A binder for the sulfur carrier subunit of bacterial molybdopterin synthase faces a mixed chemical problem. The site combines exposed strands and prolines with arginines and an acidic tail, so a small helical protein must cover nonpolar surface while accommodating charges of both signs.

Target sequence: MISESPVVTVHIPPPLRPYVDGHEEVTASGDTVGEVLVAVGHEYPAFCRKVLQADGSLLAGFAIYLGPTSVRRLEGLATPVEMEELVSIVPTGEAD

Starting binder: SRRRRRRLLKELIREIERKVEAALKKRRRSKLPHGFDALFQRKIELFVDEMLQRWADWAMRLEAR

Structure prediction before any mutation:
Amino acid sequence: MISESPVVTVHIPPPLRPYVDGHEEVTASGDTVGEVLVAVGHEYPAFCRKVLQADGSLLAGFAIYLGPTSVRRLEGLATPVEMEELVSIVPTGEAD
Amino acid sequence: SRRRRRRLLKELIREIERKVEAALKKRRRSKLPHGFDALFQRKIELFVDEMLQRWADWAMRLEAR
């Protein structure tokens, strides 16, 4: 049985890099944007707390893009991803 | 190629990050009420959307011909 979720690159903005060992990007697997973010959080638990609320929604101050398109124009965190796409987290306000 | 487009997109995102950080710094020096913070964040989101959409339109035209 082959169970392969797409592997995508997640671009990490400077304010979040301390929570992912300073990496500018990380790779993660998942079928949706939300699953990809959770997968990053599995490797880097503090990352999840800075990006997602307890109910699984995004914290304020960040926007998520799949390629050049904001997921808010798509299906939010349920937006499907494809192999080798770029998921970008972009600061848009004060997260503190 | 896909690799080249991905590299160019990453470079654009880095430039956007620099511009957004500059705007946030300028905003911190402002003493506007908290209600204006939400409006300001919305303007930043629209700016980022526009920059990336323009890039996507350009990239699509190159792939088409």

All structures and binding outcomes here are computed, with no affinity measurement behind them. Each design modifies the best so far, called the working design, and is compared with it. Changes are always in the binder.

What does Gln41Ile/Val48Tyr do? Prediction: the modelled interaction gets much weaker. Originally, Gln41 hydrogen-bonds to the target's Thr92, and Val48 rests against its Tyr65 and Val90. Isoleucine cannot make that bond and tyrosine may crowd the surface, but with no reliable pose, neither explanation can be checked.

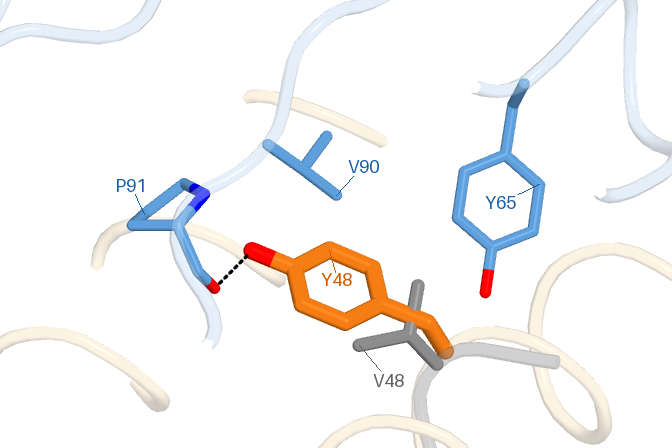
Val48Tyr beside Tyr65, Val90 and Pro91, with the old side chain gray, the new one orange and target residues blue. Dashes in these pictures mark polar contacts in a single prediction; the text counts only contacts that most of the models share.

How does Glu17Asp fare? Prediction: it comes out about level, and the starting binder stays. The shorter acid keeps the hydrogen bond to the target's His11 and the salt bridge to its Arg17, while trading Pro13 for Pro14. Small gains and losses elsewhere may cancel.

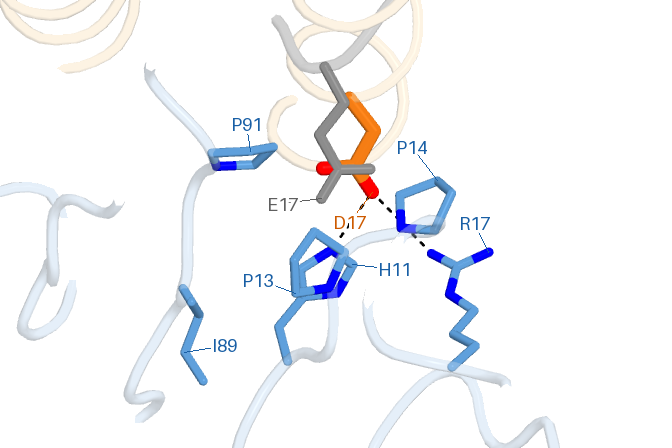
Glu17Asp with the target's His11, Pro13, Pro14 and Arg17.

What happens with Lys10Asn/Glu45Asp? Prediction: this design falls far behind, with no dependable pose. Lys10 normally pairs with the target's Glu25, and Glu45 lies against its Arg72 and Thr92. Losing the charge at 10, the reach at 45, or both could be responsible.

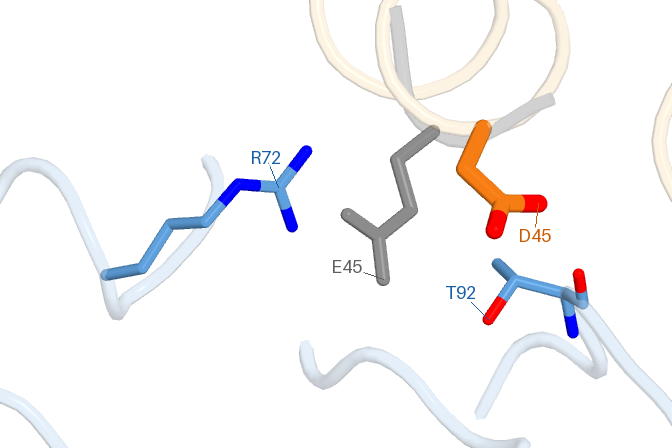
Glu45Asp laid onto the earlier pose, near the target's Arg72 and Thr92.

And Ile13Met/Glu17Asp? Prediction: the modelled interaction gets stronger, making this the working design. Ile13 touches the target's His11, whereas the longer, flexible methionine also reaches Ser88. Asp17 behaves as before. Since Glu17Asp alone makes little difference, Met13 probably supplies the gain, by itself or in concert with Asp17.

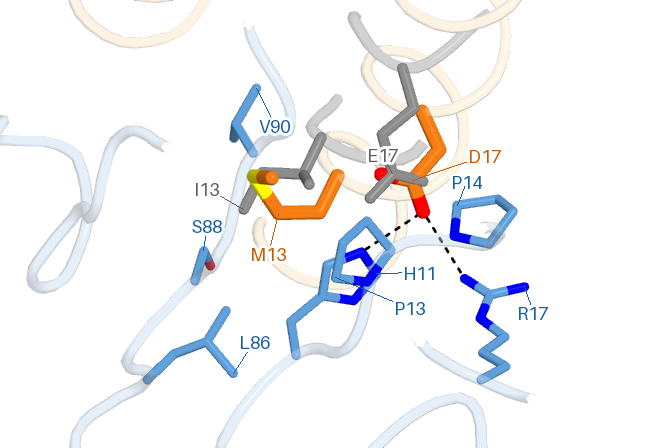
Ile13Met and Glu17Asp with the target's His11, Pro14, Arg17 and Ser88.

Where does Leu9Met/Glu45Lys land? Prediction: behind the working design. Met9 keeps leucine's contacts with the target's Gly67 and Leu86 and adds Pro68. Lys45, however, puts a positive charge beside the target's Arg72, where glutamate forms a salt bridge, and the binder's Asp49 also loses its bridge to that arginine. Repulsion is a plausible cause, though the changes are not separated.

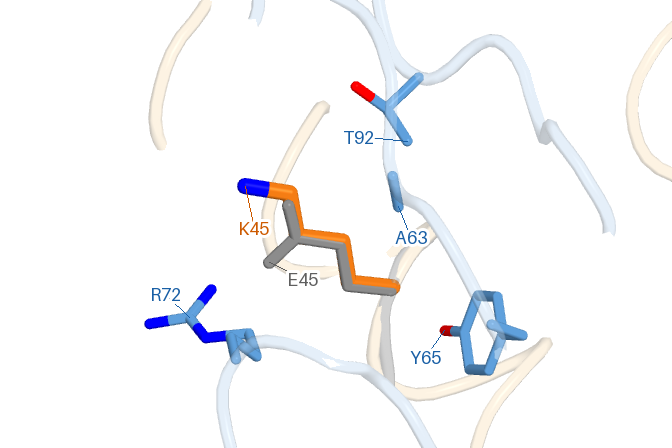
Glu45Lys among the target's Ala63, Tyr65, Arg72 and Thr92.

What is the effect of Leu24Thr/Phe40Leu? Prediction: the modelled interaction weakens. Leu24 covers the target's Pro91 and Gly93, and Phe40 grazes its Thr92. Neither smaller replacement holds a steady contact, suggesting that this stretch takes some length to reach.

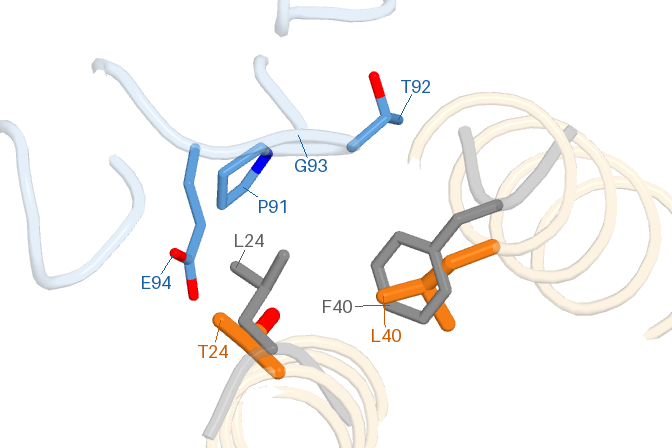
Leu24Thr and Phe40Leu near the target's Pro91, Thr92 and Gly93.

How does Ile44Gln/Asp49Tyr compare? Prediction: it comes out far behind, without a trustworthy pose. In the working design, Ile44 rests on the target's Thr92, while Asp49 hydrogen-bonds to its Tyr65 and pairs with Arg72 and Arg73. Removing a nonpolar contact and a well-placed charge together may cost too much.

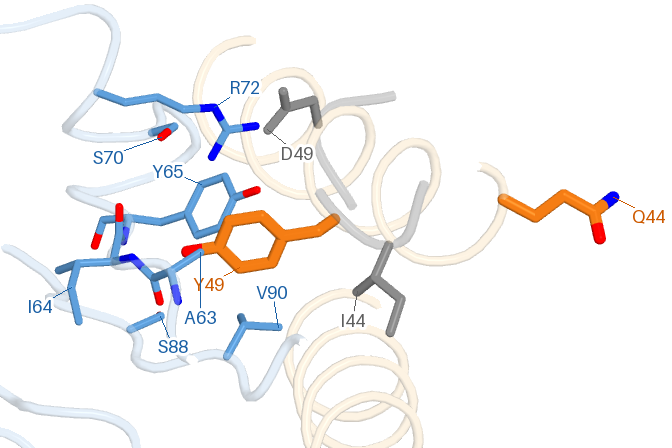
Ile44Gln and Asp49Tyr laid onto the earlier pose, with the target's Tyr65, Arg72 and Val90.

What about Met13Phe/Asp49Tyr? Prediction: the modelled interaction gets weaker. Phe13 extends methionine's contacts to the target's Tyr65 and Val90. Tyr49 merely leans on the target's Arg73, giving up aspartate's hydrogen bond and salt bridges. The added packing apparently fails to offset that loss, although phenylalanine could carry its own cost.

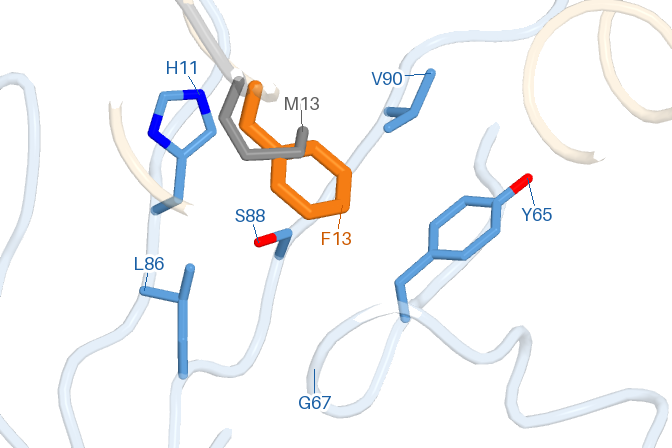
Met13Phe with the target's His11, Tyr65, Ser88 and Val90.

What does Leu24Arg bring? Prediction: it comes out ahead and becomes the working design. Like leucine, arginine lies against the target's Pro91, but it also hydrogen-bonds to the backbone of Gly93. The binder's Phe40 now settles on Thr92 of the target. A long chain with a positive, hydrogen-donating tip seems well matched to a proline followed by an acidic tail.

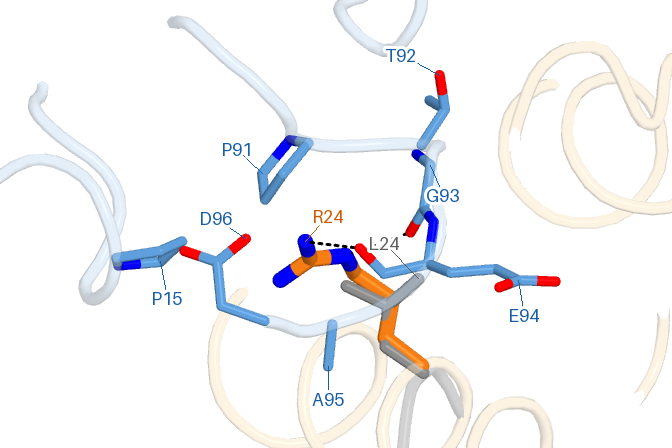
Leu24Arg beside the target's Pro91, Gly93, Glu94 and Asp96.

How does Arg27Tyr/Asp49Trp turn out? Prediction: the modelled interaction is much weaker, and no convincing pose emerges. Arg27 only brushes the target's Glu94, whereas Asp49 engages its Tyr65, Arg72 and Arg73. A bulky, neutral ring at 49 is a likely liability, but Tyr27 may contribute.

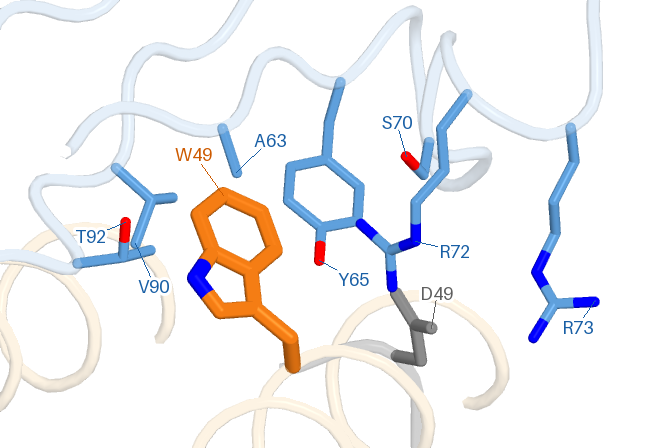
Asp49Trp laid onto the earlier pose, near the target's Tyr65, Arg72 and Arg73.

What follows from Arg24Tyr/Pro33Asn? Prediction: this design comes out behind. Tyr24 hydrogen-bonds to the target backbone at Thr92 and Gly93, but lacks arginine's charge and its contact with Pro91. The binder's Val20 and Glu21 also lose packing. Loop position 33 has no steady target contact either way, though replacing proline could affect the fold.

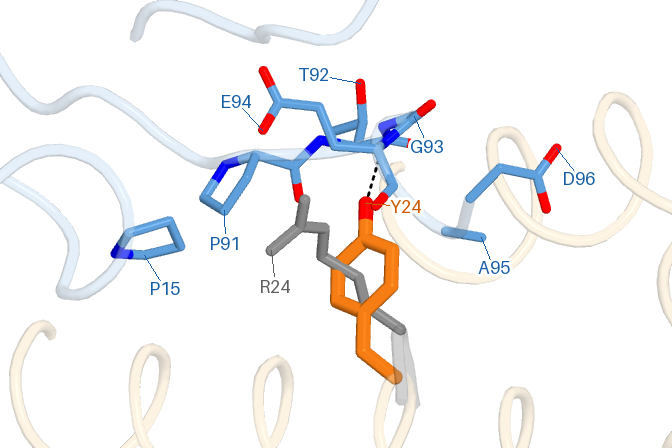
Arg24Tyr with the target's Pro91, Thr92 and Gly93.

What comes of Glu45Arg/Asp49Pro? Prediction: a far weaker modelled interaction, with no reliable pose. Both original acids pair with the target's Arg72, and Asp49 also reaches Arg73. Arginine would bring like charges together, and proline could disrupt the binder's second helix.

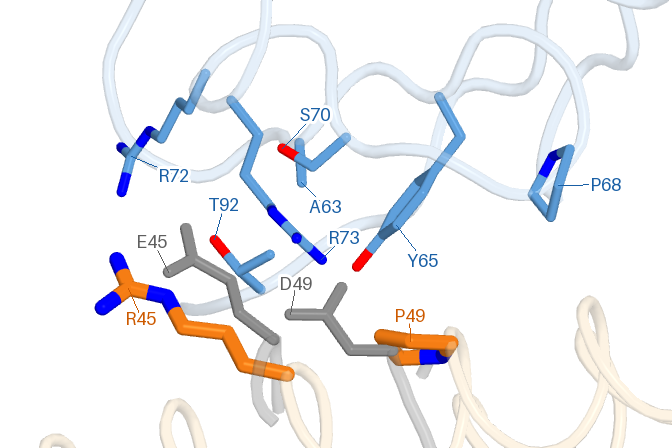
Glu45Arg and Asp49Pro laid out with the target's Tyr65, Arg72 and Arg73.

How does Asp17Tyr/Leu52Val perform? Prediction: it trails the working design. Tyr17 spreads over the target from His11 to Pro14 and onto Ile89 and Val90, making backbone hydrogen bonds but forfeiting the salt bridge to the target's Arg17. Val52 keeps the target's Pro68 but loses leucine's contact with Tyr65. Either loss could outweigh the ring's broader coverage.

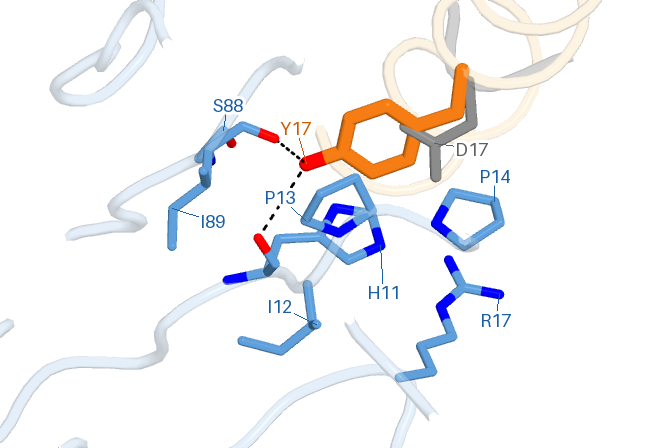
Asp17Tyr among the target's His11, Pro13, Pro14, Arg17 and Ile89.

Where does Arg24Asn/Pro33Asp stand? Prediction: the modelled interaction gets weaker. Asn24 hydrogen-bonds to the backbone of the target's Pro91, but loses arginine's packing there and its bond to Gly93. Asp33 makes no lasting target contact. Length and charge at 24 may matter, though the loop change again clouds the comparison.

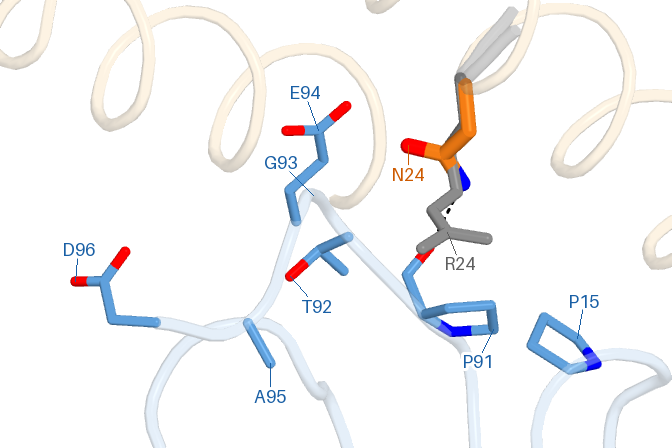
Arg24Asn near the target's Pro91, Gly93 and Asp96.

What does Phe40Tyr/Asp49Gly produce? Prediction: a design that comes out behind. Tyr40 loses phenylalanine's contact with the target's Thr92. Gly49 scarcely meets the target's Tyr65 and has no side chain to pair with its arginines. These losses, perhaps with a looser helix from glycine, could explain the decline.

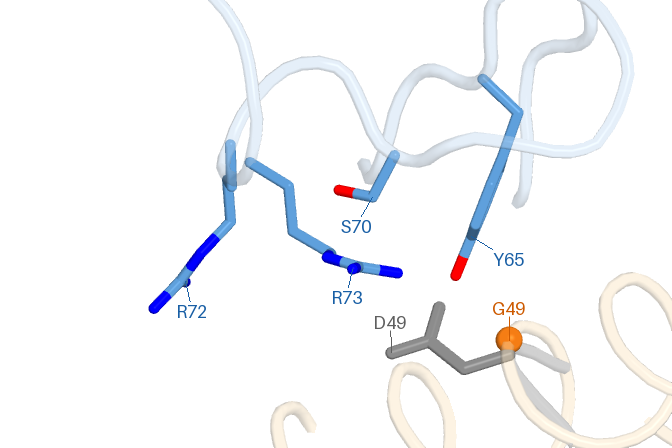
Asp49Gly beside the target's Tyr65, Arg72 and Arg73.

How does Arg6Leu/Phe36Asn do? Prediction: the modelled interaction strengthens, and both changes enter the working design. Leu6 gives up arginine's hydrogen bond to the backbone of the target's Glu84, but still touches that residue and adds nonpolar contact with Leu86. The binder's Arg24 gains a bond to the backbone of the target's Ala95. Loop position 36 has no steady target contact before or after, so leucine offers the more direct explanation, but an indirect effect of Asn36 remains possible.

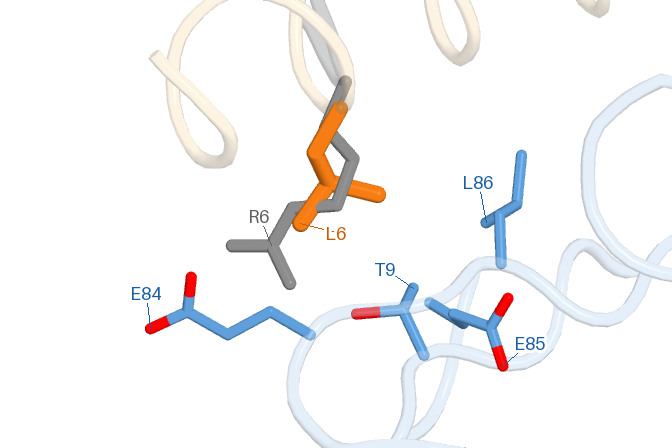
Arg6Leu with the target's Thr9, Glu84, Glu85 and Leu86.

The best design overall carries Arg6Leu/Ile13Met/Glu17Asp/Leu24Arg/Phe36Asn. It comes out far ahead of the starting binder in the prediction, with a confidently modelled interface.

Final binder: SRRRRLRLLKELMREIDRKVEAARKKRRRSKLPHGNDALFQRKIELFVDEMLQRWADWAMRLEAR

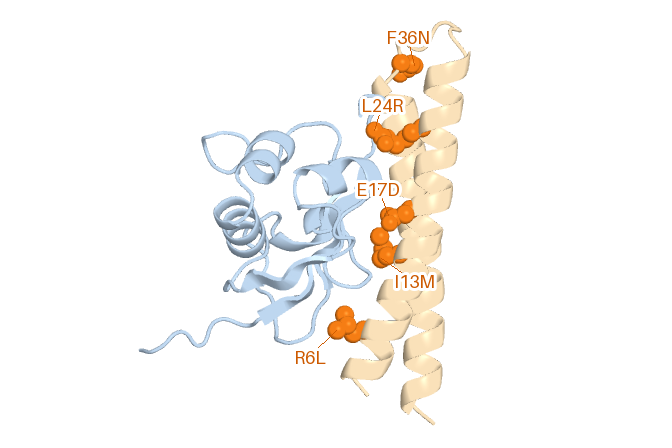
The final complex, with the target pale blue, the binder pale orange and side chains that differ from the start as orange spheres.

The predictions favor nonpolar side chains over the target's strands and prolines. On the first helix, binder Leu6 and Leu9 cover the target's Leu86, and Met13 spans its His11 and Ser88. On the second, Ile44 meets the target's Thr92, Val48 its Tyr65 and Val90, and Leu52 and Trp55 its Pro68.

Around this packing, they favor complementary charges. Binder Lys10 and Arg14 pair with the target's Glu25 and Glu24, and either acid at 17 serves its His11 and Arg17. Glu45 and Asp49 face the target's Arg72, with Asp49 also engaging Tyr65 and Arg73. Position 24 does best with arginine, which joins Arg27 and Arg28 along the acidic tail.

The models argue against a positive charge at 45, replacing Asp49, or a short or aromatic residue at 24, though these warnings all rest on paired changes. Extra aromatic contact does not bring a predicted gain in the designs that also give up a salt bridge.